Side-chain chemistry of a nanobody against a DUF2007 domain

The site on this DUF2007 domain-containing protein from Sphingosinicellaceae posed a mixed chemical problem. A helix presented leucine, isoleucine, methionine and small alanines among charged residues, and a nearby loop placed an aspartate between leucines. A binder had to cover the nonpolar surface while accommodating polar groups that would otherwise face water.

Target sequence: MALVELETLYDVALAEIMRSALEADGIPAMLFESNFGSLIGGGFPGIRLMVLEDDVAAARRALDLPAIQASN

Starting nanobody sequence: QVQLQESGGGLVQAGGSLRLSCAASGRTSSIHAVGWFRQAPGTEREFVAAITWKGGSTYYADSVKGRFTISIDKAKNTVYLQMNSLKPEDTAVYYCAALTLDPLGRPSLYWGQGTQVTVSS

This is the structural model for those sequences.
Amino acid sequence: MALVELETLYDVALAEIMRSALEADGIPAMLFESNFGSLIGGGFPGIRLMVLEDDVAAARRALDLPAIQASN
Amino acid sequence: QVQLQESGGGLVQAGGSLRLSCAASGRTSSIHAVGWFRQAPGTEREFVAAITWKGGSTYYADSVKGRFTISIDKAKNTVYLQMNSLKPEDTAVYYCAALTLDPLGRPSLYWGQGTQVTVSS
């Protein structure tokens, strides 16, 4: 089962609460460090919010309550 | 655009209990989840517990499972943290944080000012 990225985040506490919200809904989620190269430029490395491929649709709905993809 | 105010901290003996409150105001319809974090002097901030705003589903750090309970009263826009069986290791400033999603789908956190919990042995 492959892990896929839902989003890259730049605030550790934000990443933690988003992961915990998914876990609260029964969706396993992990946080991975994104890119060490951005530290050379003085930026904070991104945090990748990762879920199992089969859980992507459920995770998007858990984090995005109003079905926002209905219109462009 | 969301303001949070913690209350309920204080001094308590080990084994005792406290209930923290996190009252939300402003654009509370944008809140998706609320979490509690804590930080003791000389340590990194630590996740404690979170609750989803709509469904009320909860998640706890291992260090507090079975002792702390997070809950929500949506009519009062208030999240509670019931802390039982307190230990000196629970001594910290406790912060609530609200996860919001803006109209473009960008997540943000709004923080309270913190409330001190001191557990004496």

All structures and binding effects here were computed, and only experiment could confirm them. Residues were numbered sequentially along each chain, not by an antibody scheme. Every substitution was made in the binder, and each mutant was built on and compared with the best design so far, called the reference.

1. With L101R in place, predicted binding was about the same as for the starting reference. In CDR3, leucine had packed against target D64. Arginine instead formed a salt bridge with target E7, hydrogen-bonded to the L63 backbone and touched L65. The cost of desolvating a charge may have offset these gains, and leucine stayed.

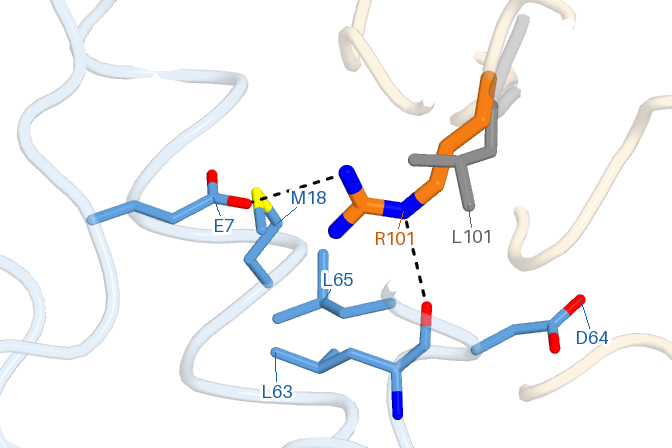
L101R near target E7, L63, D64 and L65, with the old side chain gray, the new one orange and target residues blue. Dashes in these pictures mark polar contacts in a single prediction; the text follows the consensus of the predictions, so the two can differ.

2. Modelling placed A97N below the reference. Both side chains at this CDR3 position only grazed target I17. Binder Y59 gained contact with target R19, but binder L109 lost its packing against I17. A polar amide probably suited this nonpolar neighborhood poorly, and alanine was retained.

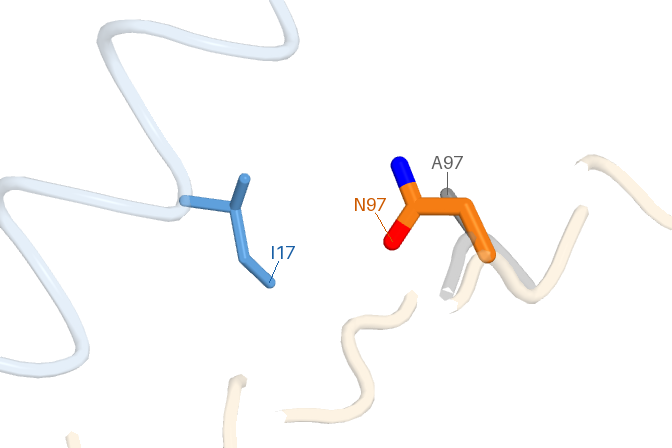
A97N beside target I17.

3. S57N was predicted to stabilize binding and became the reference. Like serine, asparagine at this CDR2 position lay against target A24 and hydrogen-bonded to D25, while binder L101 gained contact with target L65. The longer side chain may have met the carboxylate at a better angle, although the contacts alone did not show why it helped.

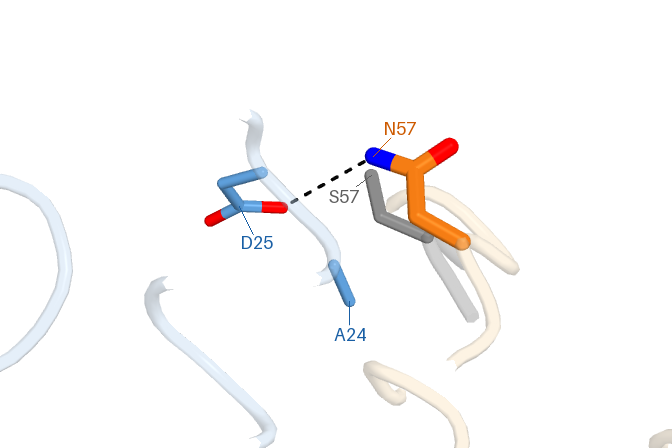
S57N with target A24 and D25.

4. Carrying T52S, the binder was greatly impaired in predicted binding. The CDR2 threonine had rested against target A21, and with serine no reliable binding arrangement emerged. Serine keeps the hydroxyl but lacks the methyl group, so a close fit may have mattered here. Threonine stayed.

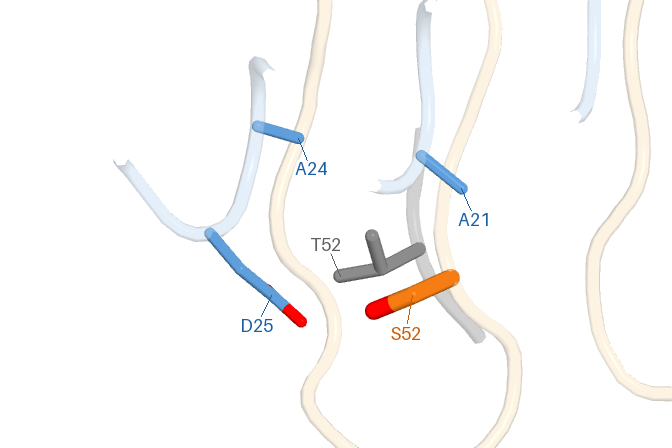
T52S near target A21, A24 and D25.

5. Incorporating G35R+T52V was expected to reduce affinity sharply. G35 in CDR1 had scarcely reached target I17, and binder T52 had contacted target A21. The mutant could not be placed with confidence and was dropped. Arginine might have crowded the helix, or valine missed threonine's hydroxyl, but the effects could not be separated.

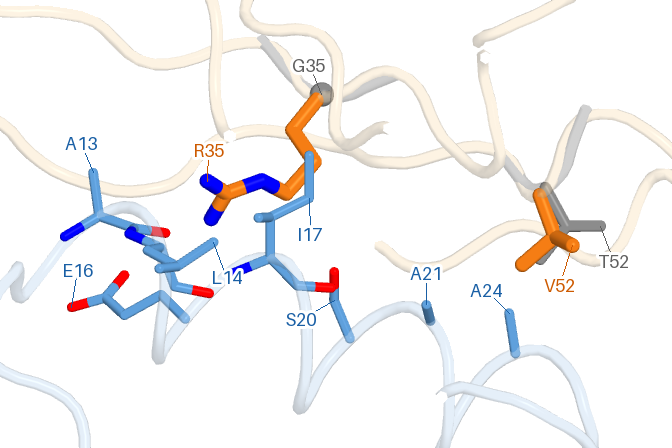
G35R+T52V laid onto the earlier design's pose, near target A13, I17 and A21.

6. With L101M+L109R in place, predicted binding was far weaker, and the reference stood. In CDR3, L101 had covered target L63, D64 and L65, and L109 had covered target A13, L14 and I17. No convincing complex was obtained. Putting a charge against that nonpolar patch was a plausible cause, though neither substitution was tested alone.

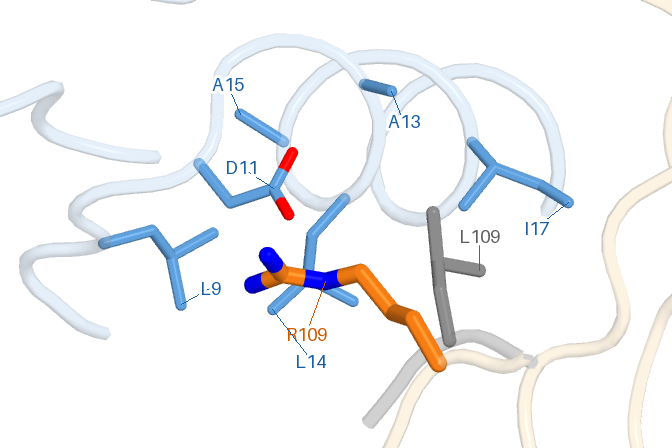
L109R laid onto the earlier design's pose, near target A13, L14 and I17.

7. L101R, now on the S57N background, was computed to be level with the reference. Leucine had packed against target L63, D64 and L65. Arginine kept the latter two contacts and hydrogen-bonded to the L63 backbone, this time without the salt bridge to E7. The position apparently tolerated a long polar side chain, but arginine was not adopted.

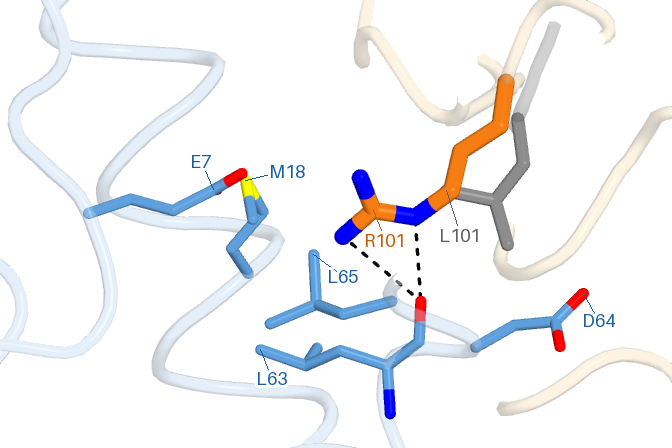
L101R with target E7, L63, D64 and L65.

8. The prediction for H32N was stronger binding, making it the new reference. The CDR1 histidine had only brushed target L63. Asparagine packed against it and hydrogen-bonded to target D64 and the backbone of A62, while binder K54 gained a salt bridge with D64. The compact amide seemed to match these polar groups better than the ring had.

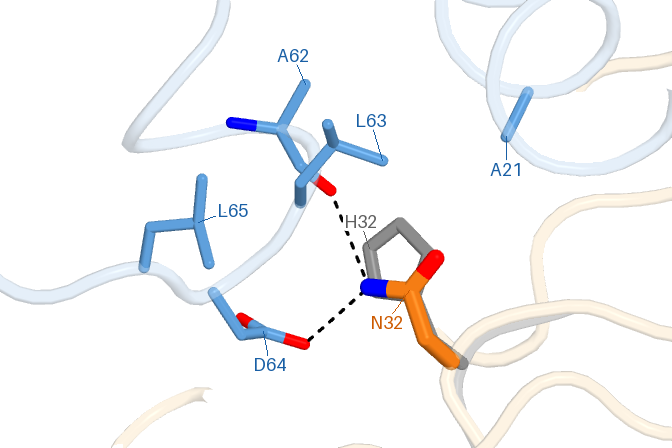
H32N with target A62, L63 and D64.

9. Carrying Y59A, the binder was impaired in modelled binding. The CDR2 tyrosine had hydrogen-bonded to target R19 and lain across S20, E23 and A24. Alanine still touched those three but lost the hydrogen bond, and binder N32 lost its packing on target L63. A methyl group presumably covered the helix less well than an aromatic ring, and tyrosine stayed.

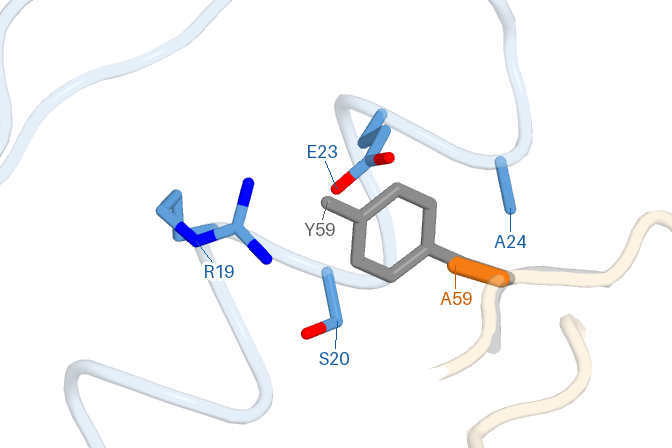
Y59A with target R19, S20, E23 and A24.

10. Incorporating A33Q+T52I was predicted to lower affinity greatly. A33 in CDR1 had lightly touched target I17 and A21, and binder T52 had packed against A21. The mutant gave no dependable complex and was discarded. Both replacements were larger, suggesting crowding, but neither could be blamed individually.

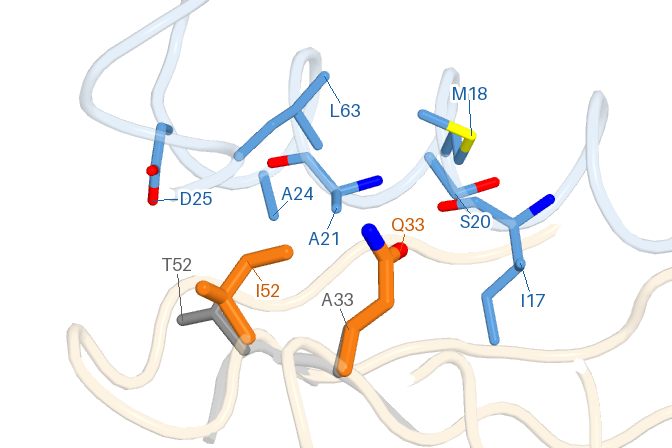
A33Q+T52I laid onto the earlier design's pose, near target I17 and A21.

11. With Y59W in place, predicted binding was about the same, so tyrosine was kept. Tryptophan preserved the packing on target S20, E23 and A24. As with alanine, the hydrogen bond to target R19 disappeared, as did binder N32's packing on target L63. The comparison suggested that a broad aromatic surface mattered more than either contact.

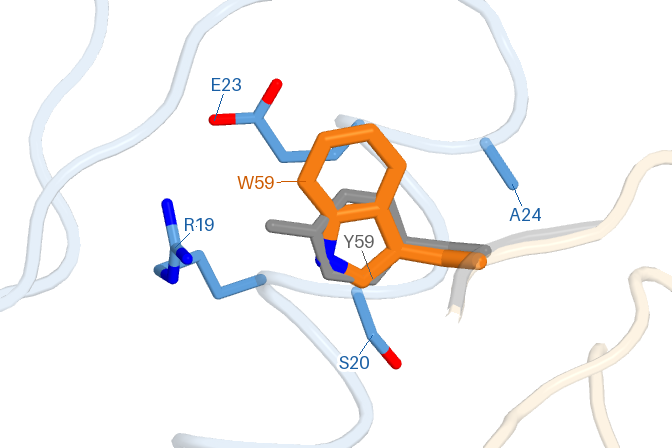
Y59W with target R19, S20, E23 and A24.

12. Modelling put L99V far below the reference. The CDR3 leucine had packed against target I17 and M18, whereas valine touched L14 and I17. Binder F37 and F47 gained contacts with target I17 and E16, respectively, but binder N32 lost its interactions with target A62, L63 and D64. Leucine's reach toward M18 may have helped seat the whole interface, and it was retained.

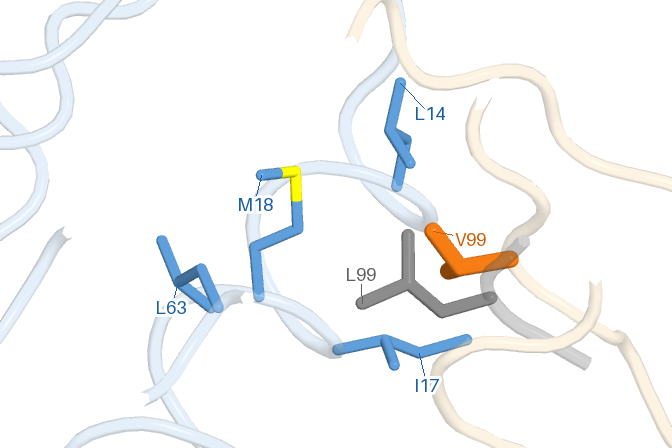
L99V with target L14, I17, M18 and L63.

13. Y59A+S108N was predicted to destabilize binding and was not kept. Of tyrosine's target partners, R19, S20, E23 and A24, alanine retained only S20. At position 108 in CDR3, serine and asparagine both merely skimmed target L14. Since Y59A alone had also fared worse, losing the ring was the likelier cause.

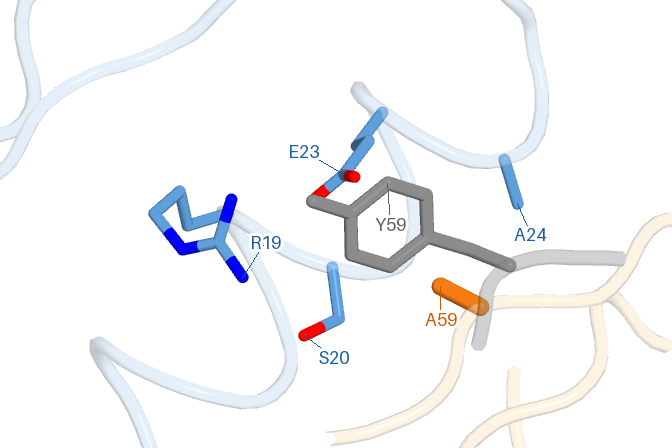
Y59A with target R19, S20, E23 and A24.

14. Carrying A33T+L101Q, the binder was improved in predicted binding and became the reference. T33 packed against target I17 and A21, which alanine had hardly reached. Q101 exchanged leucine's contact with target L63 for packing on D64 and a hydrogen bond to its backbone. Binder P107 lost contact with target L14. Fuller packing and the added hydrogen bond could each have contributed, and the credit could not be divided.

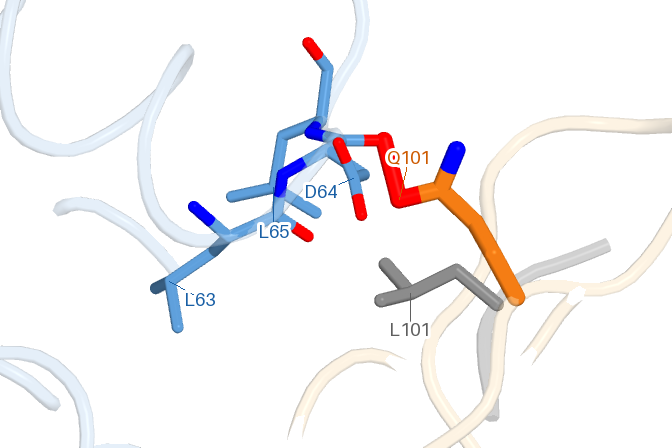
L101Q with target L63, D64 and L65.

15. Incorporating L99A+S108D was expected to weaken affinity severely. Binder A99 only grazed target L14 and I17, giving up leucine's packing on I17 and M18, and D108 lacked even serine's faint contact with L14. The binder shifted, and its L109 lost target I17. Shortening residue 99 was a likely cause, given L99V, though aspartate could have contributed. Neither substitution was kept.

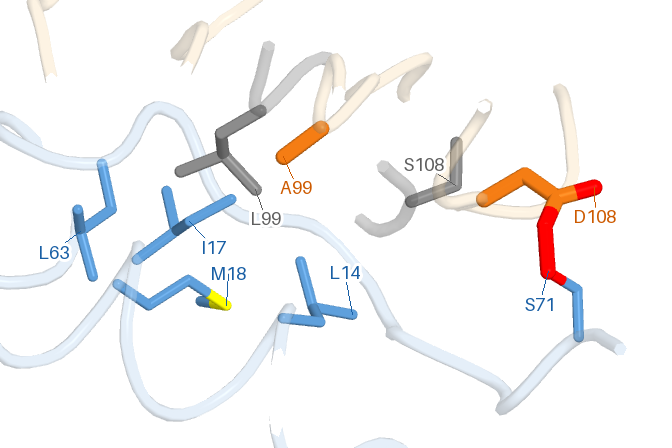
L99A+S108D near target L14, I17 and M18.

16. With L99A alone, predicted binding was far weaker than for the reference. Leucine's packing on target I17 and M18 was removed, and no trustworthy complex was found. Aspartate at 108 was therefore unnecessary for a large loss. Both shorter side chains at 99 apparently left a nonpolar space underfilled, and leucine stayed.

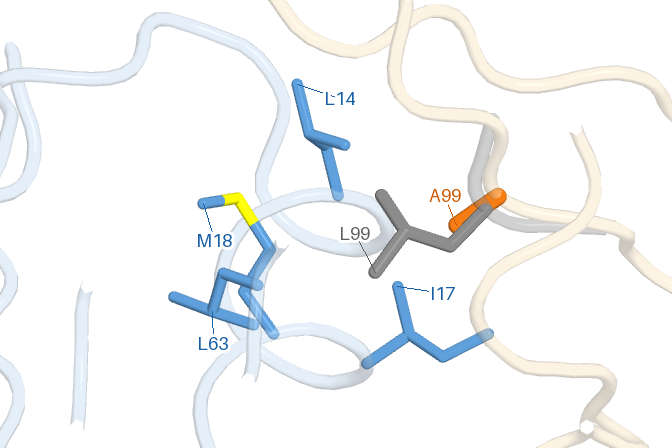
L99A laid onto the earlier design's pose, near target L14, I17 and M18.

17. S108H was computed to be level with the reference and was not adopted. Histidine, like serine, made only marginal contact with target L14. Binder Q101 and P107 gained contacts with target L63 and L14, respectively, while binder N32 lost its packing on L63. Position 108 seemed peripheral to the interface.

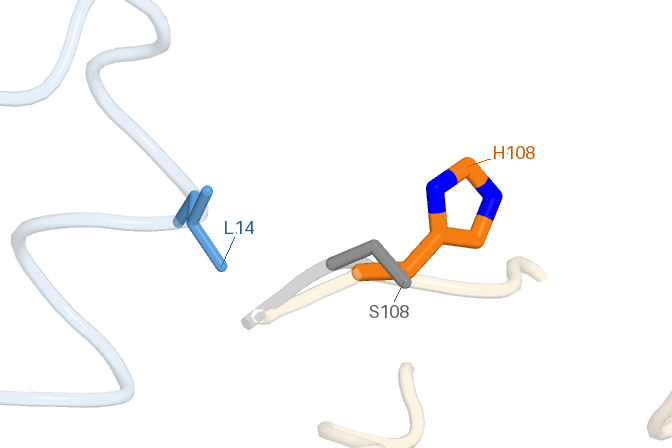
S108H beside target L14.

The best design overall was mutant 14, carrying H32N+A33T+S57N+L101Q. Its interface was modelled with confidence, and its predicted binding was far better than that of the start.

Final nanobody sequence: QVQLQESGGGLVQAGGSLRLSCAASGRTSSINTVGWFRQAPGTEREFVAAITWKGGNTYYADSVKGRFTISIDKAKNTVYLQMNSLKPEDTAVYYCAALTQDPLGRPSLYWGQGTQVTVSS

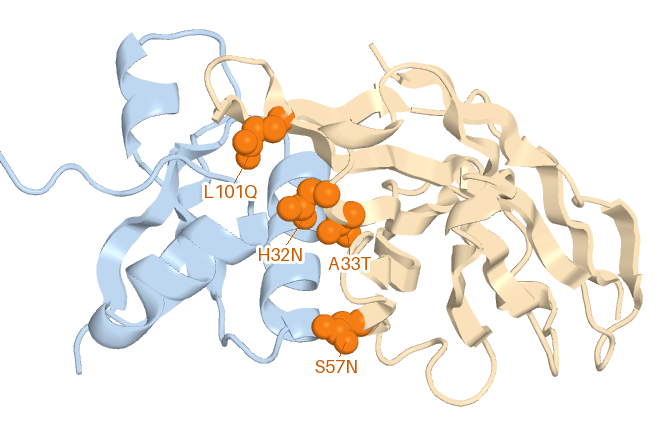
The final complex, with the target pale blue, the binder pale orange and the side chains that differ from the start as orange spheres.

The predictions favored a nonpolar center with polar contacts around it. Binder L99, reaching target I17 and M18, was the clearest requirement. Binder L109 and the framework aromatics F37 and W111 covered the patch around target A13, while F47 met S20. Position 59 needed a large aromatic side chain, either tyrosine or tryptophan, across target S20, E23 and A24.

At the edges, the predictions favored neutral amides: binder N57 at target D25, and N32 at target A62 and D64, supported by the salt bridge from binder K54. Binder T33 and Q101 were favored as a pair, and threonine was best left at 52. The changes to avoid were shortening L99, removing the ring at 59, and placing asparagine at 97 or serine at 52. Bulky or charged additions facing target I17 also looked unfavorable, although that evidence came only from double mutants.